# Substitutions in a nanobody against an aryl carrier-like protein

The target was an aryl carrier-like protein from *Klugiella xanthotipulae*, or possibly one domain of it: MIFTPDSPPPTAAEARELIVHLAERYVPGVRELPGSTDLADHGLGSIELMSLTSQLRAHGCDLTFIDLIDAPSIEAWVALLTRGAVT

The starting nanobody, numbered sequentially along the chain, was: QVQLVESGGGLVQPGGSLRLSCAASRSLSSFFAVGWYRQAPGKERESVASHFSSGHTTYADSVKGRFTISRDNAKNTVYLQMNSLKPEDTAVYYCTTLSFSTFRHSWGQGTQVTVSS

Structure prediction before any mutation:
Amino acid sequence: MIFTPDSPPPTAAEARELIVHLAERYVPGVRELPGSTDLADHGLGSIELMSLTSQLRAHGCDLTFIDLIDAPSIEAWVALLTRGAVT
Amino acid sequence: QVQLVESGGGLVQPGGSLRLSCAASRSLSSFFAVGWYRQAPGKERESVASHFSSGHTTYADSVKGRFTISRDNAKNTVYLQMNSLKPEDTAVYYCTTLSFSTFRHSWGQGTQVTVSS
Repeated sequence: MIFTPDSPPPTAAEARELIVHLAERYVPGVRELPGSTDLADHGLGSIELMSLTSQLRAHGCDLTFIDLIDAPSIEAWVALLTRGAVT
Repeated sequence: QVQLVESGGGLVQPGGSLRLSCAASRSLSSFFAVGWYRQAPGKERESVASHFSSGHTTYADSVKGRFTISRDNAKNTVYLQMNSLKPEDTAVYYCTTLSFSTFRHSWGQGTQVTVSS
């Protein structure tokens, strides 16, 4: 059979795991925090956000520093990474 | 490019069990995630189970408690243990990997699972 499934965009679970993987260095235990937690209250400052933005863009995520700082939570960032999959 | 080869599909009665295997041509530790999707005729392809490099696993709600994903890094093999199978589990099951560097899926050719009296 010559059948190969399409390459779908990342799921919300995959996006969340990437975000947690990258953010855990700056916010230890971030996986256990509620997804709505304001990460600025947990040590995620401007330098850390710029680094995180760069790492996410290196993985092919189309987002900016301003996108991350506008709503600095896991839940909001998952929504950003999966928004294209809905439309 | 990774090659993924699924096996273990077949015909089983409701309430039965099957174990799917997926052999990878590279070390499983080189992937951000390994997992299983399925597609039934006339339905959209859906994620079934994922095993992330962190050790975290996720399951679709419809299979939670019945299916277990696991991996054997020494054999470069990922497994899906499917218990308490139902007719609605009938589908082609695809092995997938998610790349660290590109965050893109690679796919196997699929294995048919049919749950029928």

All structures and binding outcomes described here were computed, and none was measured.

## Phe103 to Arg

Changing the nanobody's Phe103 to Arg gave a large predicted loss, so the starting design remained the parent, the best design so far. This CDR3 ring had rested against target Pro10, Glu14 and Leu18, whereas the mutant could not be placed reliably. A charged side chain probably suited the nonpolar proline and leucine poorly, despite the nearby glutamate.

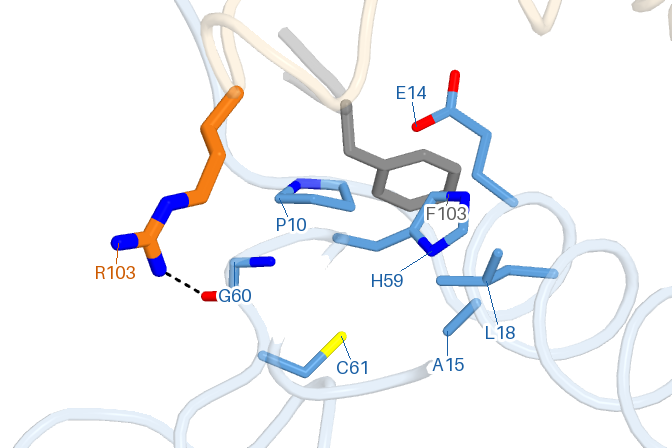
Phe103 to Arg near target Pro10, Glu14 and Leu18, with the old side chain gray, the new one orange and target residues blue. In every panel, a dashed line is a polar contact in that particular model; the description keeps to bonds found in a majority of the models.

## Phe32 to Ser and Leu98 to Ile

Together, Phe32 to Ser in CDR1 and Leu98 to Ile in CDR3 were predicted to be harmful. The phenylalanine had covered target Glu17, Leu18 and His21, and the leucine had touched target Glu14. No dependable pose emerged, which could reflect serine's small size, isoleucine's different branching, or both.

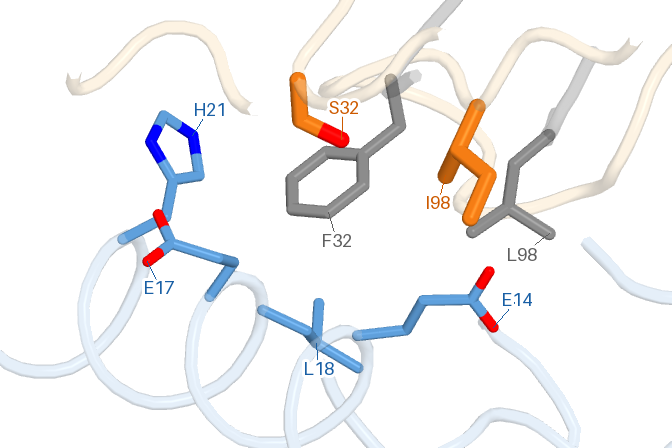
Phe32 to Ser and Leu98 to Ile, with target Glu14, Glu17, Leu18 and His21.

## Ser101 to Lys

Ser101 to Lys in CDR3 was predicted to be harmless, though no improvement, and was not kept. Both side chains only grazed target Ala58 and His59, apparently leaving the added charge little to do.

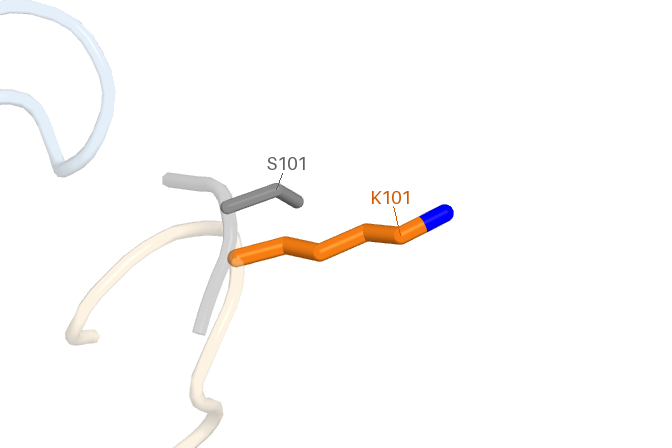
Ser101 to Lys, with no target residue close enough to draw.

## Phe100 to Ile and Phe103 to Leu

The modelled interaction was essentially unchanged by Phe100 to Ile with Phe103 to Leu, and the parent stayed. Ile100 kept a backbone hydrogen bond to target His59 and added packing against it and target Leu18. Leu103 met those same residues but gave up target Pro10 and Glu14, while the nanobody's His56 left target Glu17. In this pairing, aliphatic side chains could evidently stand in for the rings.

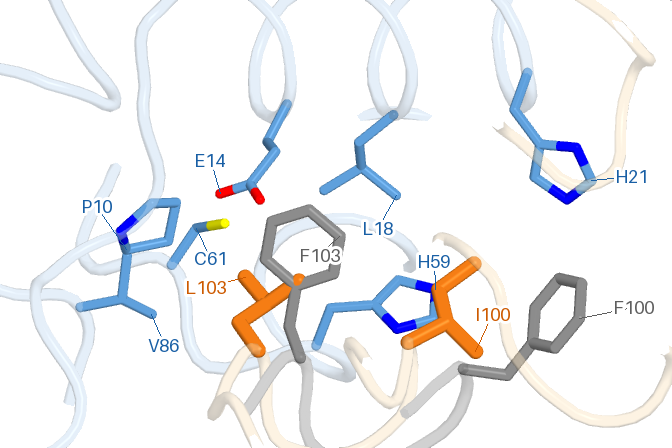
Phe100 to Ile and Phe103 to Leu, with target residues including Pro10, Leu18 and His59.

## Leu98 to Asn

Leu98 to Asn was computed to be strongly unfavorable. The leucine had lain against target Glu14, and the mutant had no trustworthy placement. Since asparagine is similar in size but polar, the position probably needed a nonpolar surface.

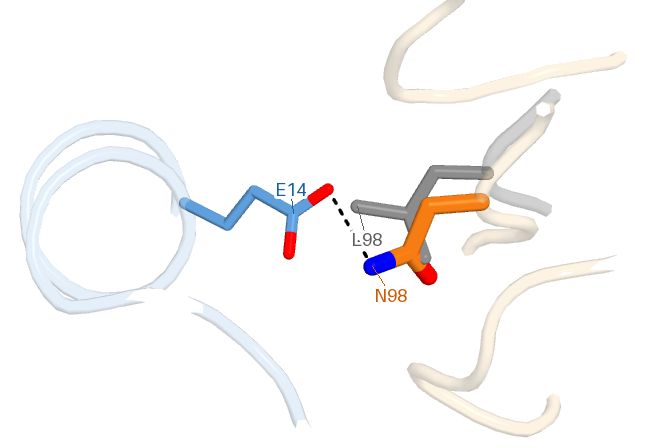
Leu98 to Asn beside target Glu14.

## Phe103 to Trp and His105 to Phe

A large predicted loss followed Phe103 to Trp with His105 to Phe, both in CDR3. The complex became uncertain. Phenylalanine could not supply the histidine's hydrogen bond to target Glu14, and tryptophan may have crowded target Pro10 and Leu18, but the effects were not separated.

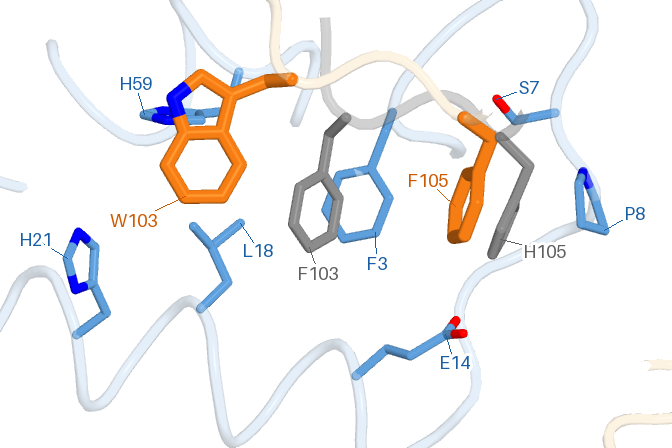
Phe103 to Trp and His105 to Phe, with target residues including Glu14 and Leu18.

## Thr58 to Ile and Phe103 to Asn

With Thr58 to Ile in CDR2 and Phe103 to Asn, the modelled interaction got much weaker. The threonine had touched target Ala13, and the mutant found no convincing pose. Polar asparagine opposite target Pro10 and Leu18 was a plausible cause, as with arginine, although Ile58 may have contributed.

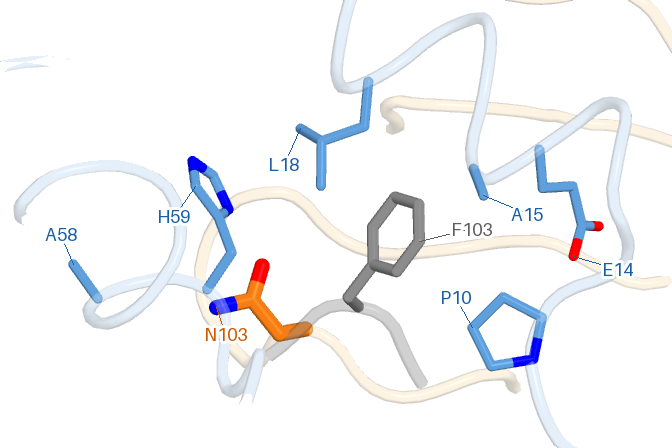
Phe103 to Asn, laid onto the earlier design's pose, near target Pro10, Glu14 and Leu18.

## Phe100 to Leu

Phe100 to Leu was predicted to be helpful, and this mutant became the parent. The phenylalanine's only steady contact had been its backbone hydrogen bond to target His59. Leucine retained that bond and also packed against target His21 and His59, suggesting that the more flexible side chain fitted better between them.

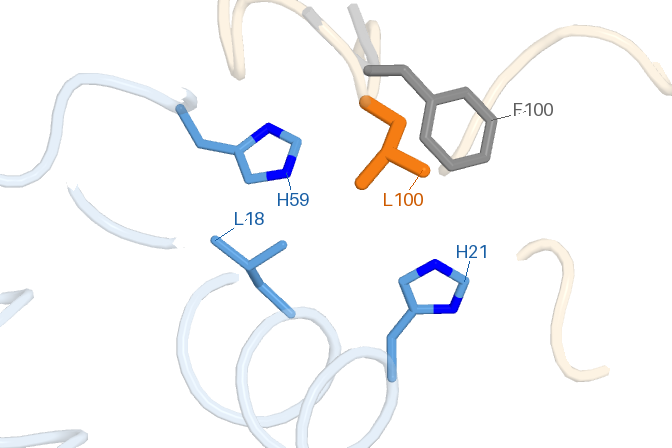
Phe100 to Leu, with target Leu18, His21 and His59.

## Phe52 to Tyr, Ser54 to Tyr, Leu100 to Ala and Phe103 to Leu

Combining Phe52 to Tyr and Ser54 to Tyr in CDR2 with Leu100 to Ala and Phe103 to Leu was computed to be neutral, and none was retained. The pose shifted. Tyr52 lost target Ala13, Tyr54 kept the hydrogen bond to target Glu17 and reached target His21, and Ala100 held only its backbone bond. Leu103 exchanged target Glu14 for His59.

Elsewhere, the nanobody's Thr102 gained a backbone hydrogen bond with target His59, while its framework Tyr37 lost a hydrogen bond to target Glu14. Gains and losses seemed to cancel.

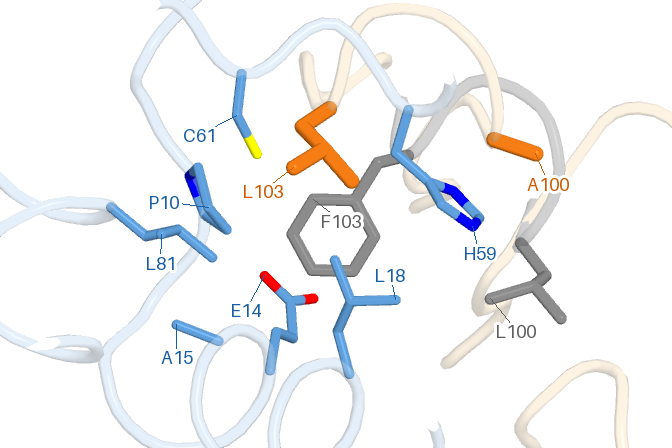
Leu100 to Ala and Phe103 to Leu, with target residues including Pro10, Leu18 and His59.

## Ser54 to Thr, Ser101 to His, Phe103 to Gly and Arg104 to His

Ser54 to Thr, Ser101 to His, Phe103 to Gly and Arg104 to His were jointly predicted to be very harmful. No reliable complex resulted. Ser101 and Arg104 had only brushed the target, so the likelier causes were the removal of the ring over target Pro10 and Leu18 or a disturbed hydrogen bond to target Glu17.

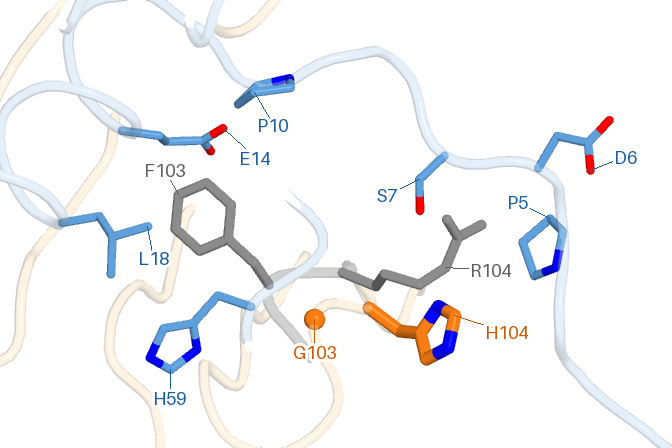
Phe103 to Gly and Arg104 to His, laid onto the earlier design's pose, with target residues including Asp6, Ser7, Pro10 and Leu18.

## His56 to Tyr and Thr58 to Asp

His56 to Tyr with Thr58 to Asp, both in CDR2, brought a predicted gain and made a new parent. In the previous parent, the histidine had leaned on target Arg31, whereas tyrosine lay against target Glu17. Aspartate touched target Ala13 as threonine had. The larger ring may have covered the glutamate better, but neither substitution was tested alone.

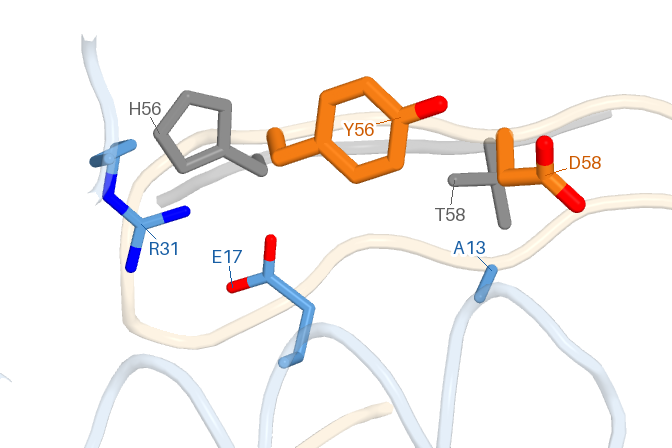
His56 to Tyr and Thr58 to Asp, with target Ala13, Glu17 and Arg31.

## His105 to Ala

The modelled interaction became far weaker with His105 to Ala. Alanine could not make the hydrogen bond to target Glu14, and the pose was no longer well defined. This single substitution pointed to the histidine as an anchor.

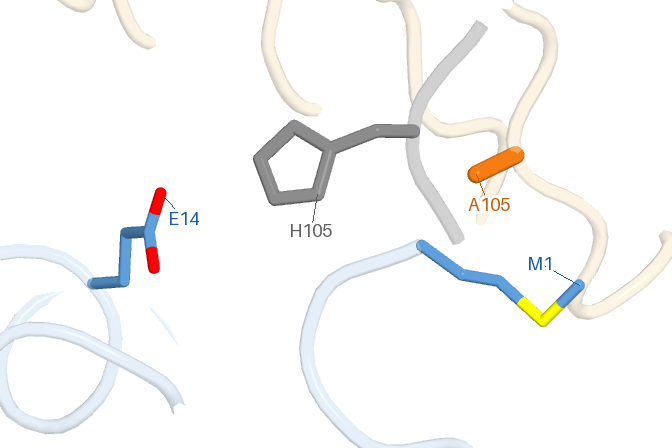
His105 to Ala, with target Met1 and Glu14.

## Ser54 to Tyr

On its own, Ser54 to Tyr was computed to be highly unfavorable. Tyrosine still hydrogen-bonded to target Glu17 and added packing against it and target Arg31, but the nanobody's Tyr37 lost its bond to target Glu14. The earlier mutant carrying Tyr54 had lost that bond too, without a net penalty, so the cost of this bulk probably depended on the surrounding residues and pose.

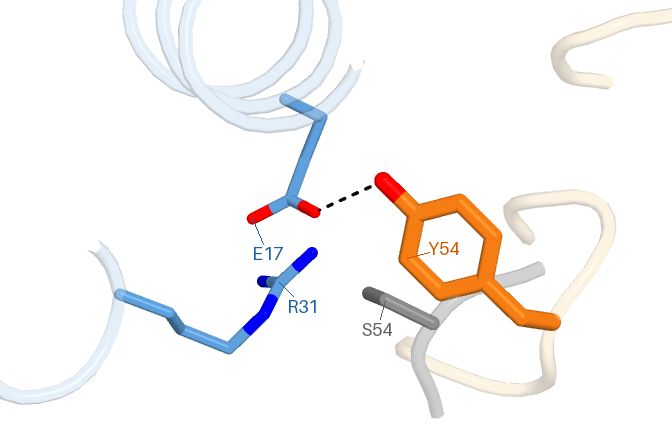
Ser54 to Tyr, with target Glu17 and Arg31.

## Ser101 to Thr

Ser101 to Thr was predicted to be harmless but offered no advantage, and serine stayed. Threonine likewise only skimmed target Ala58 and His59, consistent with a tolerant position at the rim.

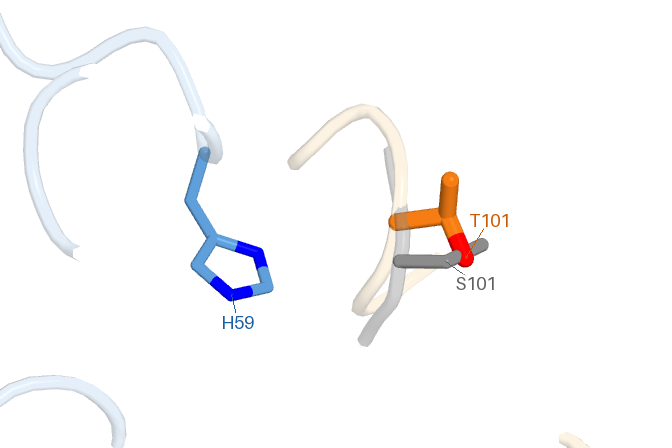
Ser101 to Thr near target His59.

## Ser53 to Ile and Thr57 to Ile

Ser53 to Ile with Thr57 to Ile, both in CDR2, produced a predicted loss. Neither position contacted the target steadily before or after. However, the nanobody's Leu100 lost its packing against target His21 and His59 and its backbone hydrogen bond, suggesting an indirect effect on how the loops sat.

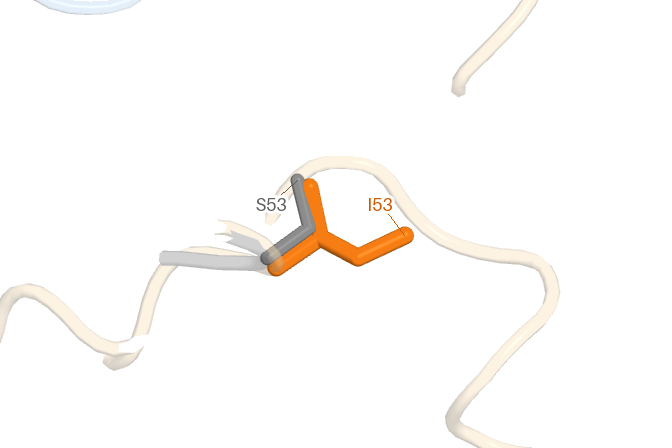
Ser53 to Ile, with no target residue near enough to draw.

## Phe32 to Leu, Ala33 to Gly, Thr57 to Ile and Ser101 to Glu

Phe32 to Leu, Ala33 to Gly, Thr57 to Ile and Ser101 to Glu were together computed to be favorable, and all passed into the new parent. Leu32 stayed on target Glu17 and Leu18 but released His21. Gly33, beside it in CDR1, and Ile57 made no steady contact, and Glu101 only grazed target His59. The nanobody's Leu100 stopped packing against that histidine. These contacts did not explain the gain.

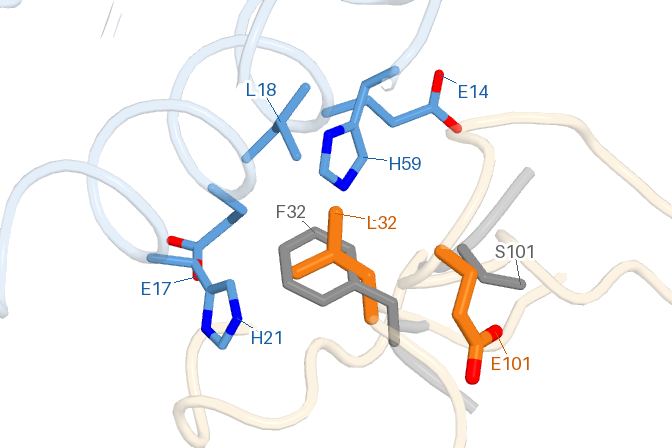
Phe32 to Leu and Ser101 to Glu, with target residues including Glu17, Leu18, His21 and His59.

## Leu32 to Ile

Leu32 to Ile gave a large predicted loss. Isoleucine kept target Glu17 and Leu18 and added His21, but the nanobody's Tyr56 left target Glu17, its Leu100 lost the backbone bond to target His59, and its Phe103 traded target Pro10 for Leu22. Branching nearer the backbone may have pushed the other loops out of place.

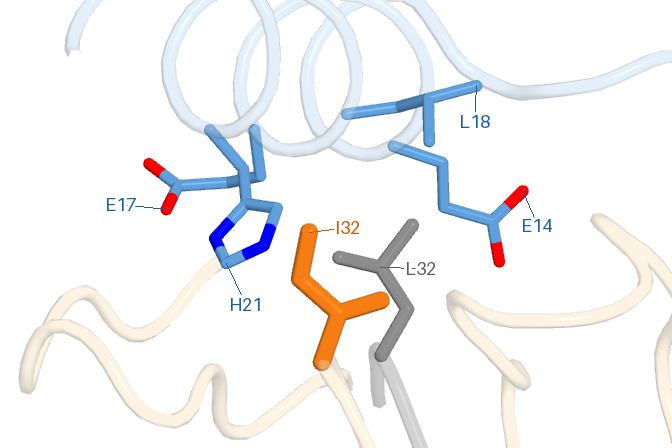
Leu32 to Ile, with target Glu14, Glu17, Leu18 and His21.

## Phe52 to Leu and Glu101 to Arg

Phe52 to Leu with Glu101 to Arg was predicted to be severely harmful. Leu52 kept target Ala13 and Glu17 but lost Glu14, while Arg101 remained peripheral. The nanobody's Ser53 and Ser54 gained hydrogen bonds to target Glu17, yet its Tyr37 lost the bond to target Glu14, and its Tyr56 and Phe103 each lost packing. Because lysine had been tolerated at 101, removal of the ring was the likelier cause, though this was not isolated.

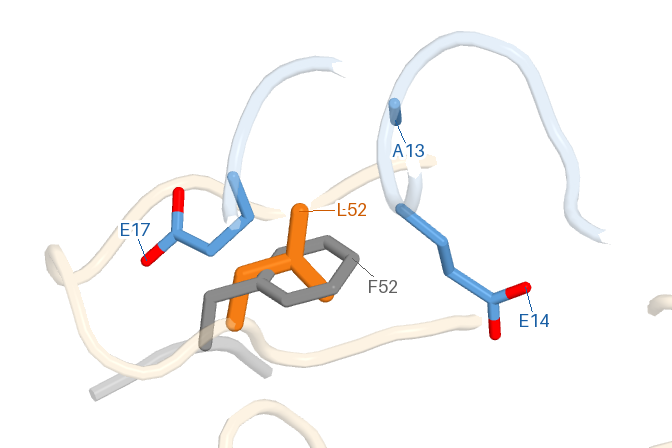
Phe52 to Leu, with target Ala13, Glu14 and Glu17.

## Ser54 to Lys and His105 to Leu

The modelled interaction got much weaker with Ser54 to Lys and His105 to Leu. The original side chains had hydrogen-bonded to target Glu17 and Glu14 respectively, and the mutant lacked a credible pose. Losing the histidine may have sufficed, as it had with alanine, so the effect of lysine remained unknown.

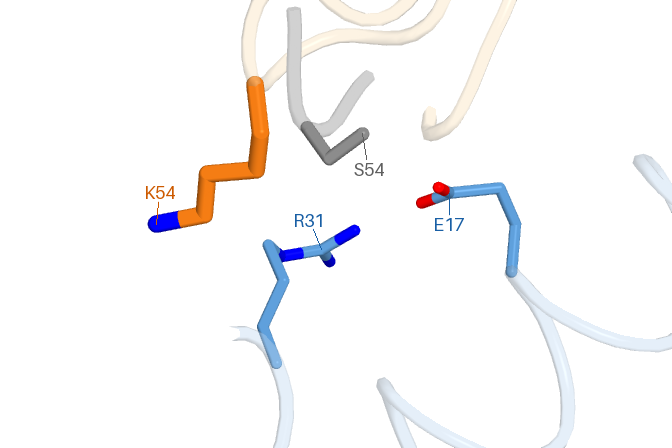
Ser54 to Lys, with target Glu17 and Arg31.

## The resulting design

The best design carried Phe32 to Leu, Ala33 to Gly, His56 to Tyr, Thr57 to Ile, Thr58 to Asp, Phe100 to Leu and Ser101 to Glu. It showed a large predicted gain over the start, with a confidently modelled interface.

Its sequence was: QVQLVESGGGLVQPGGSLRLSCAASRSLSSFLGVGWYRQAPGKERESVASHFSSGYIDYADSVKGRFTISRDNAKNTVYLQMNSLKPEDTAVYYCTTLSLETFRHSWGQGTQVTVSS

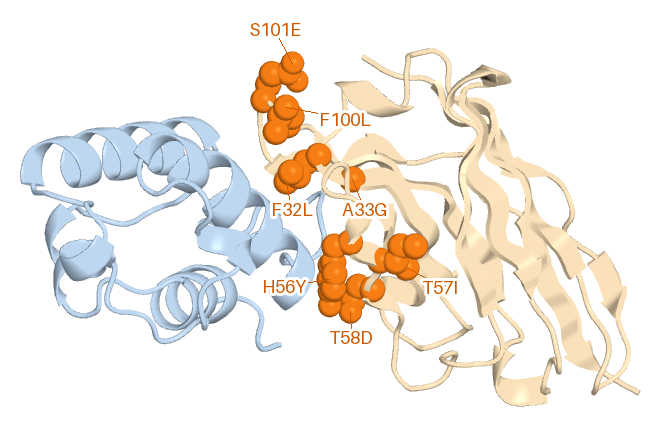
The whole final complex, with the target pale blue, the nanobody pale orange and side chains that differ from the start as orange spheres.

## What the predictions favored

The predictions favored a binder that combined hydrogen bonds to the target's helical Glu14 and Glu17 with nonpolar cover around them. Target Glu14 was best served by the nanobody's His105 and Tyr37 as hydrogen-bond partners, flanked by Phe52 and Leu98. Target Glu17 was met by a small hydroxyl at nanobody position 54, with Leu32 and Tyr56 packed alongside.

Nanobody position 103 needed a hydrophobic side chain over target Pro10 and Leu18, with phenylalanine retained and leucine tolerated in combinations. Leucine was favored at 100, where it touched target His21 and its backbone bonded to target His59. Position 101 accepted varied side chains.

The predictions argued against replacing the nanobody's His105, placing polar or charged residues at 98 or 103, using isoleucine at 32, or enlarging Ser54 to tyrosine alone. Added contacts were generally a poor trade when the established hydrogen bonds to target Glu14 or His59 were lost.